Designing a nanobody against a type III secretion needle protein

The target was the E component of the needle from a bacterial type III secretion system.

Target sequence: MNEAFVSVLDMLENDPSGTGLKPIREDLLNMDMDIRRNMDRGLAPDEMTTARTSRAMIQAAESILNKLSS

Starting nanobody, numbered sequentially along the chain: QVQLQESGGGLVQAGGSLRLSCAASGQTSGIVPMGWFRQAPGKEREFVALIITSLGLTYYADSVQGRFTISRDNAETTVYLQMNSLKPEDTAVYYCAAFRYDSSSPNGVNQYWGQGTQVTVSS

All structures and binding changes described here were predicted by computer, and none was measured at the bench.

The first variant was Gly108Ile, at a CDR3 glycine that only grazed the target's Asp34. Predicted affinity fell sharply, and the model could not place the nanobody reliably. A branched, oily side chain may have been a poor neighbor for the aspartate, or the loop may have needed glycine's flexibility.

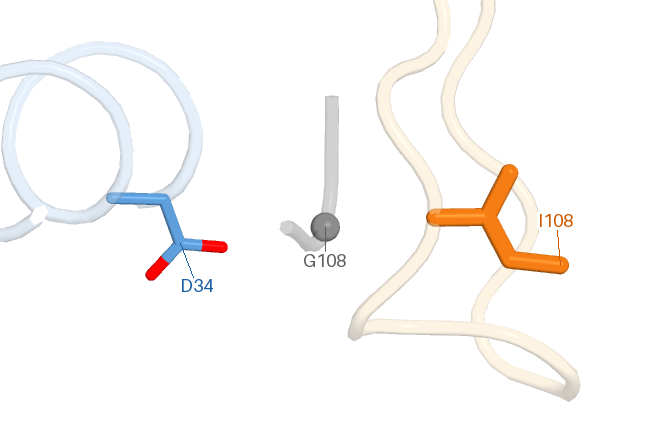
Gly108Ile overlaid on the earlier pose near target Asp34, with the old residue in gray, the new in orange and the target in blue. These views use one predicted model apiece and draw its polar contacts as dashes; the discussion ignores those that don't recur across predictions.

Thr58Ile replaced a CDR2 threonine that formed a hydrogen bond with the target's Asn2. This was computed to be strongly unfavorable, leaving the binding position uncertain. Isoleucine keeps threonine's branching but has no hydroxyl, so losing a polar group may have been the cost.

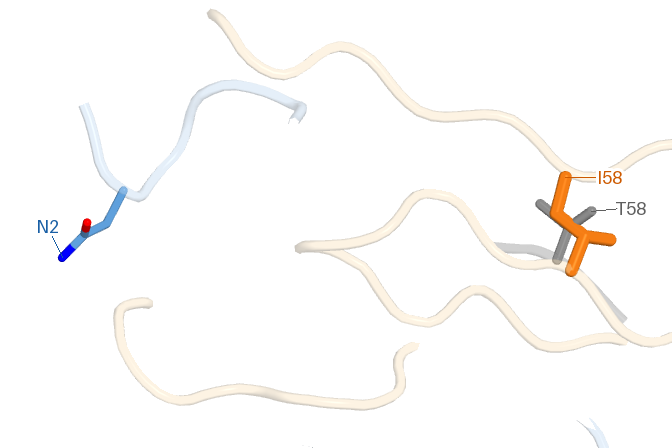
Thr58Ile beside target Asn2.

Next came Tyr101Phe in CDR3, where the tyrosine lay against target residues Asp27, Asn30 and Met31. The variant was much less likely to bind, by the model, and had no dependable pose. Only a hydroxyl had been removed, which suggested that this partly polar patch favored a ring with a polar tip.

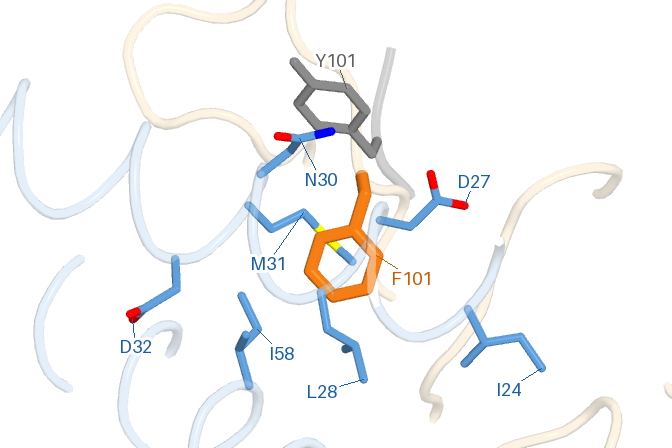
Tyr101Phe overlaid on the earlier pose, with target residues including Asp27, Asn30 and Met31.

Tyr101Ala+Asn107Gly changed that same tyrosine along with a CDR3 asparagine that hydrogen-bonded to the target's Asn38. Predicted affinity was far lower, and no clear complex emerged. The pair removed both a broad ring and a bonding amide, and either loss could have been responsible.

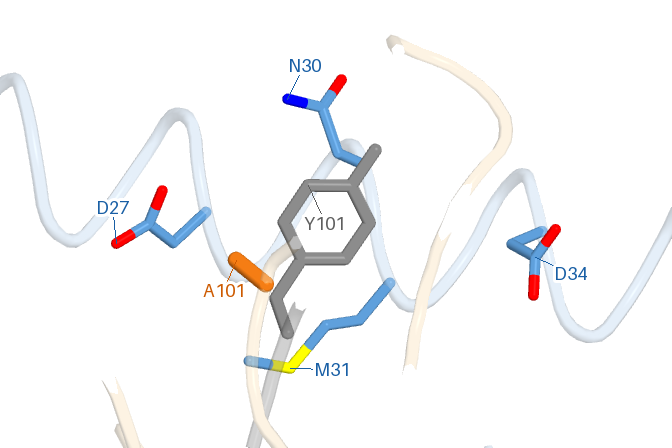
Tyr101Ala with target Asp27, Asn30, Met31 and Asp34.

In CDR2, Ser54Leu altered a serine that just brushed the target's Ile24. The model rated binding much less likely and gave no trustworthy placement. Leucine might seem a natural partner for isoleucine, and the serine's faint contact did not explain the result.

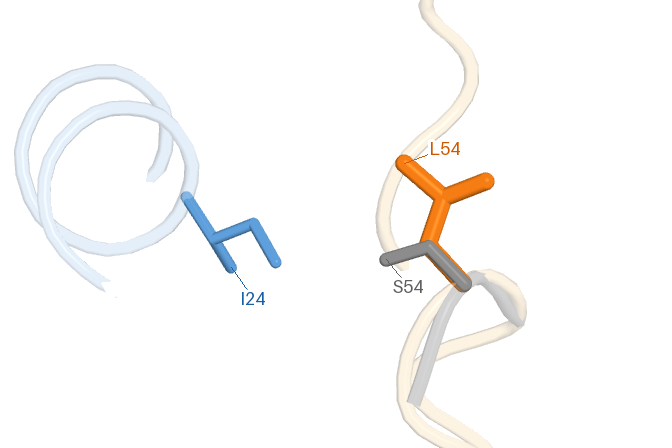
Ser54Leu overlaid on the earlier pose near target Ile24.

Ile52Arg, also in CDR2, replaced a side chain resting on the target's Ala61 and Leu65. Predicted affinity dropped steeply, with the pose left unresolved. Both target residues are nonpolar, so a long, charged arginine was probably hard to bury between them.

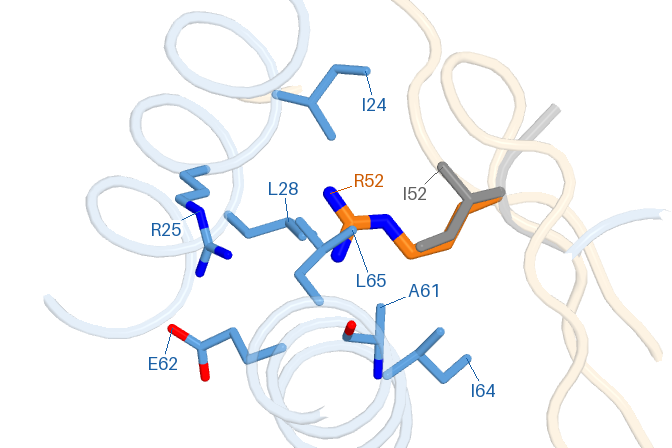
Ile52Arg overlaid on the earlier pose, with target residues including Ile24, Ala61 and Leu65.

Asn110Gln lengthened a CDR3 side chain that had no consistent contact with the target. Predicted affinity rose, and this variant became the current lead. The glutamine made no lasting contact either, but the backbones of nearby Gly108 and Val109 gained hydrogen bonds to the target's Asp34, and the nanobody's Phe99 reached target Met31. The benefit was probably indirect, through a better seating of the loop.

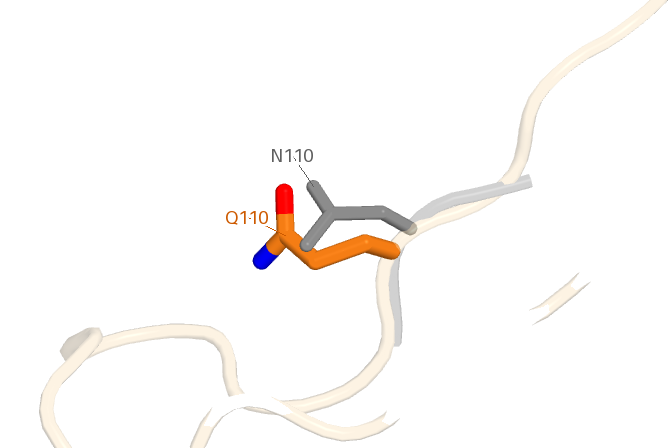
Asn110Gln, with no target residue close enough to be drawn.

On that background, Tyr101Lys put a positive charge in place of the ring lying across target Asp27, Asn30 and Met31. It was computed to be highly unfavorable, and the model found no convincing arrangement. Any attraction to the aspartate apparently failed to make up for the tyrosine's flat surface and hydroxyl.

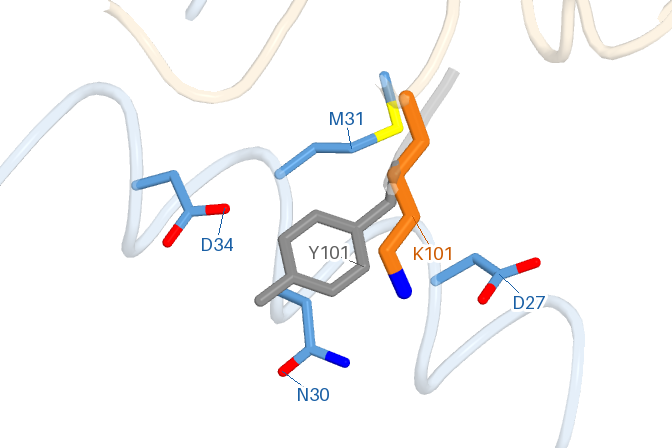
Tyr101Lys with target Asp27, Asn30, Met31 and Asp34.

Leu57Met+Tyr59Met changed two CDR2 residues. The leucine touched the target's Ala4, Phe5, Val8 and Ile64, and the tyrosine touched its Ala60 and Ile64. Predicted affinity was much lower, without a reliable pose. Methionine is hydrophobic too, but its flexible, unbranched chain may have fitted this surface less snugly at one or both positions.

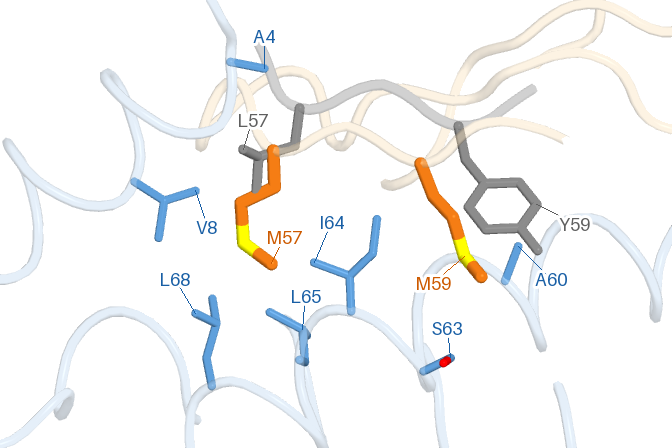
Leu57Met+Tyr59Met, with target residues including Ala4, Val8, Ala60 and Ile64.

Thr58Ile+Val109Ala+Gln111Asn spanned CDR2 and CDR3. In the current lead, Thr58 only skimmed target Asn2 and Ile64. Val109 nestled against target Met31, Asp34 and Ile35, with its backbone bonded to the aspartate, and Gln111 hydrogen-bonded to target Ser54. The combination was far less likely to bind, by the model, and its placement was uncertain. The shorter CDR3 side chains may have fallen short of their partners, but Thr58Ile had already been damaging alone in the starting design.

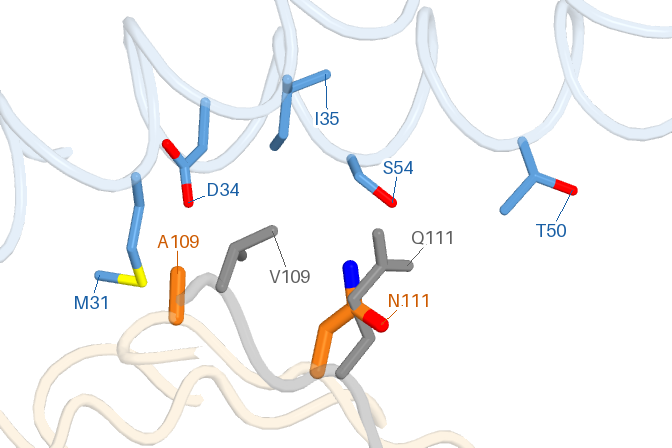
Val109Ala and Gln111Asn overlaid on the earlier pose near target Met31, Asp34, Ile35, Thr50 and Ser54.

Gly35Trp+Gly108Asn added side chains to a CDR1 glycine at the edge of target Met57 and to the CDR3 glycine whose backbone bonded to target Asp34. Predicted affinity fell a long way, and the complex was poorly defined. Tryptophan may have crowded the interface, while asparagine, like isoleucine before it, may have disturbed a turn suited to glycine.

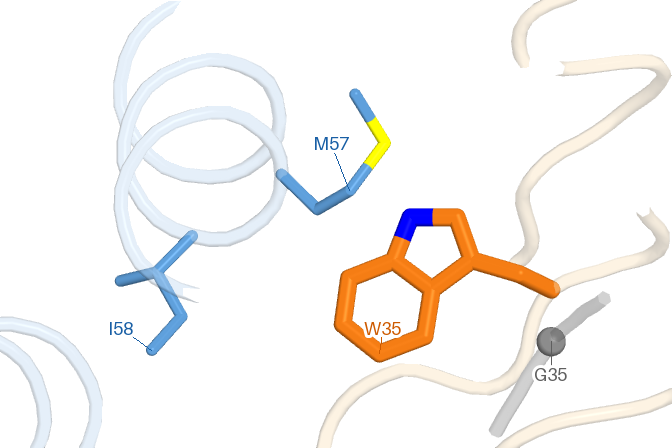
Gly35Trp near target Met57 and Ile58.

Phe99His+Tyr101Leu exchanged two CDR3 rings. Phe99 contacted the target's Met31, Ser54, Met57 and Ile58, while Tyr101 still covered its Asp27, Asn30 and Met31. The pair was computed to be very unfavorable and yielded no firm pose. It put a polar ring on a mostly oily patch and an oily chain on a partly polar one, and either mismatch could have mattered.

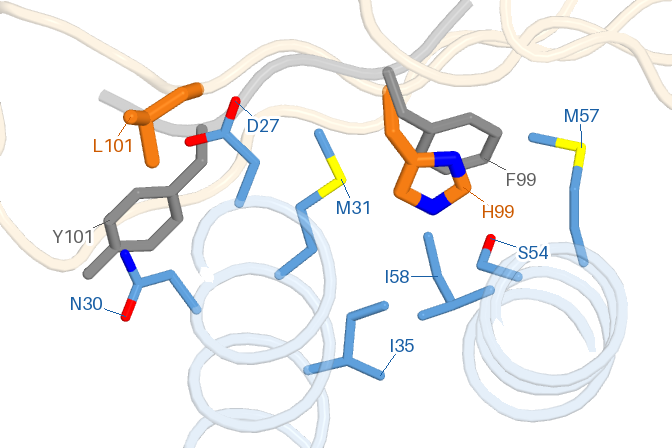
Phe99His+Tyr101Leu, with target residues including Asp27, Asn30, Met31, Met57 and Ile58.

Ile52Pro+Leu57Thr+Tyr59Pro reworked CDR2. On the target, the isoleucine met Ala61 and Leu65, the leucine met Ala4, Phe5, Val8 and Ile64, and the tyrosine met Ala60 and Ile64. Binding became much less likely in the model, which could not settle on an orientation. The changes shrank the hydrophobic surface, and the prolines may also have distorted the strands flanking the loop.

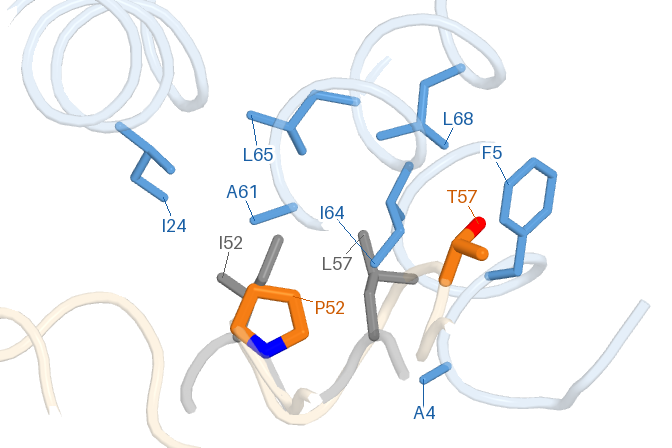
Ile52Pro and Leu57Thr overlaid on the earlier pose, with target residues including Phe5, Ala61, Ile64 and Leu65.

Tyr101Gly removed the side chain facing target Asp27, Asn30 and Met31 altogether. Predicted affinity was far lower, with no credible pose. Together with the phenylalanine and lysine results, this suggested that the site needed both the ring and its hydroxyl.

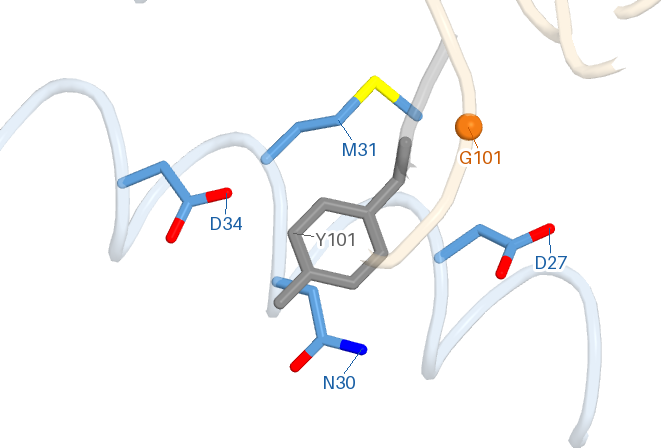
Tyr101Gly with target Asp27, Asn30, Met31 and Asp34.

Pro33Ile+Tyr59Thr changed a CDR1 proline touching target Leu28 and Met57, and the CDR2 tyrosine touching target Ala60 and Ile64. Predicted affinity was higher, and both changes passed into the current lead. Ile33 kept the proline's partners and extended to target Ile58 and Ala61, while Thr59 retained only Ala60. Elsewhere, the nanobody's Val32, Phe47 and Asn107 picked up contacts with target Met31, Ala60 and Asp34, respectively. Fuller coverage of the hydrophobic surface was a plausible reason, though neither change was tested alone.

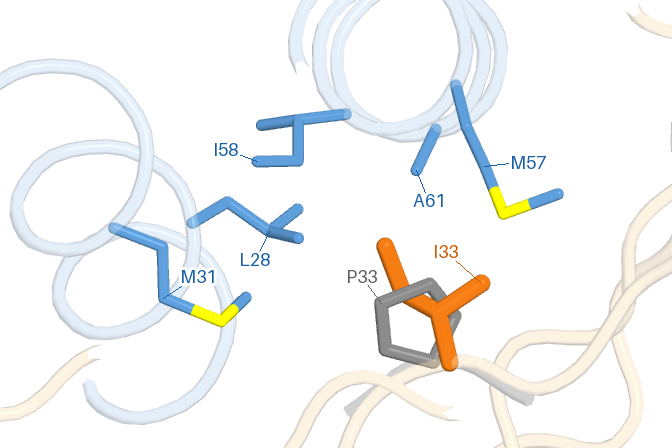
Pro33Ile with target Leu28, Met31, Met57, Ile58 and Ala61.

Thr59Ser+Asn107Tyr altered the new threonine on target Ala60 and the asparagine that lay against target Asp34 and bonded to target Asn38. Predicted affinity fell, so the current lead stayed. Ser59 touched target Ile64 instead, and Tyr107 merely grazed Asp34, without the bond to Asn38. The nanobody also lost hydrogen bonds from Thr58 to target Asn2 and from the Gly108 backbone to target Asp34, along with Phe99's contact with target Met31. A loosened CDR3 could account for the decline, but the serine may have contributed.

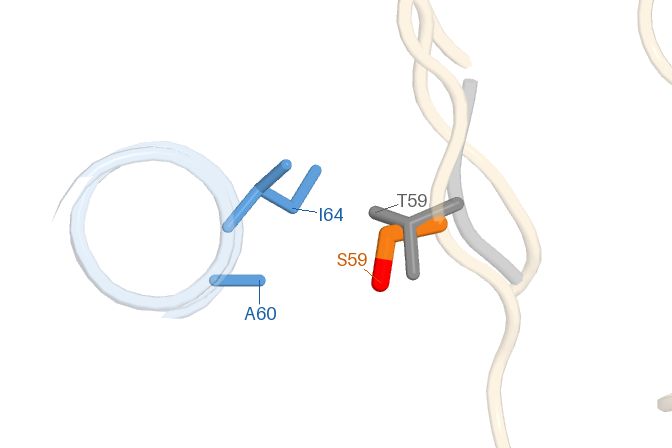
Thr59Ser with target Ala60 and Ile64.

Leu57Ile+Phe99Leu+Gln111Glu made three fairly conservative changes. In the current lead, Leu57 touched target Ala4, Phe5 and Val8, and Phe99 touched target Met31, Ser54, Met57 and Ile58. Gln111 leaned on target Ile35 and bonded to target Ser54. The set was computed to be favorable and was carried forward.

Ile57 kept target Val8 and traded Ala4 and Phe5 for Ile64 and Leu68. Leu99 held all the phenylalanine's partners, so a ring was apparently dispensable there. Glu111 preserved the hydrogen bond and added contact with target Thr50 and Ser54. The nanobody's Trp113 gained contact with target Thr53, while its Val32, Phe47 and Leu55 lost target Leu28, Met57 and Leu21, respectively. A better overall fit seemed likely, but no single change could be credited.

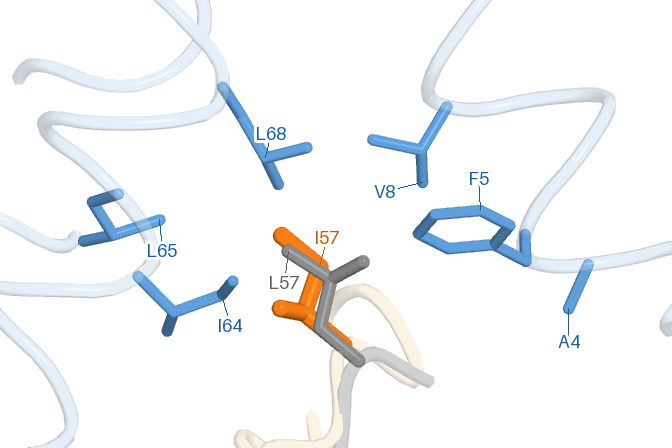
Leu57Ile with target Ala4, Phe5, Val8, Ile64, Leu65 and Leu68.

The best design overall was therefore Pro33Ile+Leu57Ile+Tyr59Thr+Phe99Leu+Asn110Gln+Gln111Glu. Its predicted affinity was far higher than the starting nanobody's, and its interface was modelled with confidence.

Final sequence: QVQLQESGGGLVQAGGSLRLSCAASGQTSGIVIMGWFRQAPGKEREFVALIITSLGITTYADSVQGRFTISRDNAETTVYLQMNSLKPEDTAVYYCAALRYDSSSPNGVQEYWGQGTQVTVSS

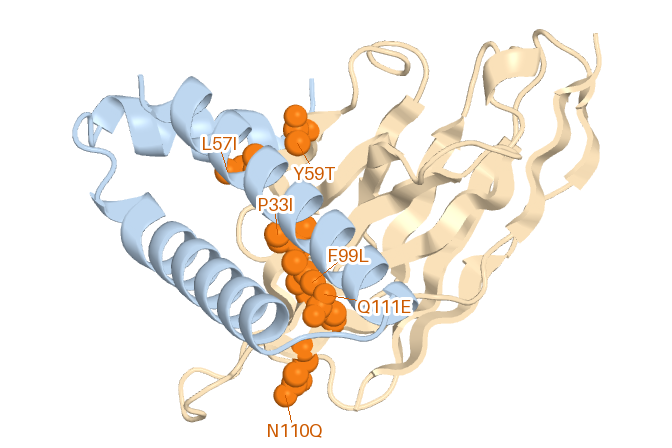
The whole final complex, with the target in pale blue, the nanobody in pale orange and the side chains that differ from the start as orange spheres.

Taken together, the predictions favored branched hydrophobic side chains on the target's oily helical face. The nanobody's Ile33 and Leu99 shared target Met57 and Ile58, its Leu50 and Ile52 met at target Ala61, and its Ile57 covered target Val8, Ile64 and Leu68. A compact threonine sufficed at nanobody position 59, and framework residues Phe37, Arg45 and Trp113 gathered around target Thr53.

Along the more polar edge, the model favored precise hydrogen bonding from CDR3. Tyr101 lay over target Asp27 and Met31 and, in the final design, bonded to Asn30. Every variant that replaced it fared far worse. Asn107 bonded to target Asn38, the Gly108 and Val109 backbones to target Asp34, and Glu111 to target Ser54. Glutamine was preferred to asparagine at nanobody position 110 despite making no steady contact.

The predictions argued against replacing the nanobody's Tyr101 or Gly108, putting arginine at position 52, or introducing leucine at 54 or isoleucine at 58. Prolines in CDR2, tryptophan at 35, histidine at 99, tyrosine at 107 and shorter side chains at 109 and 111 also call for caution, although these were tried only alongside other changes.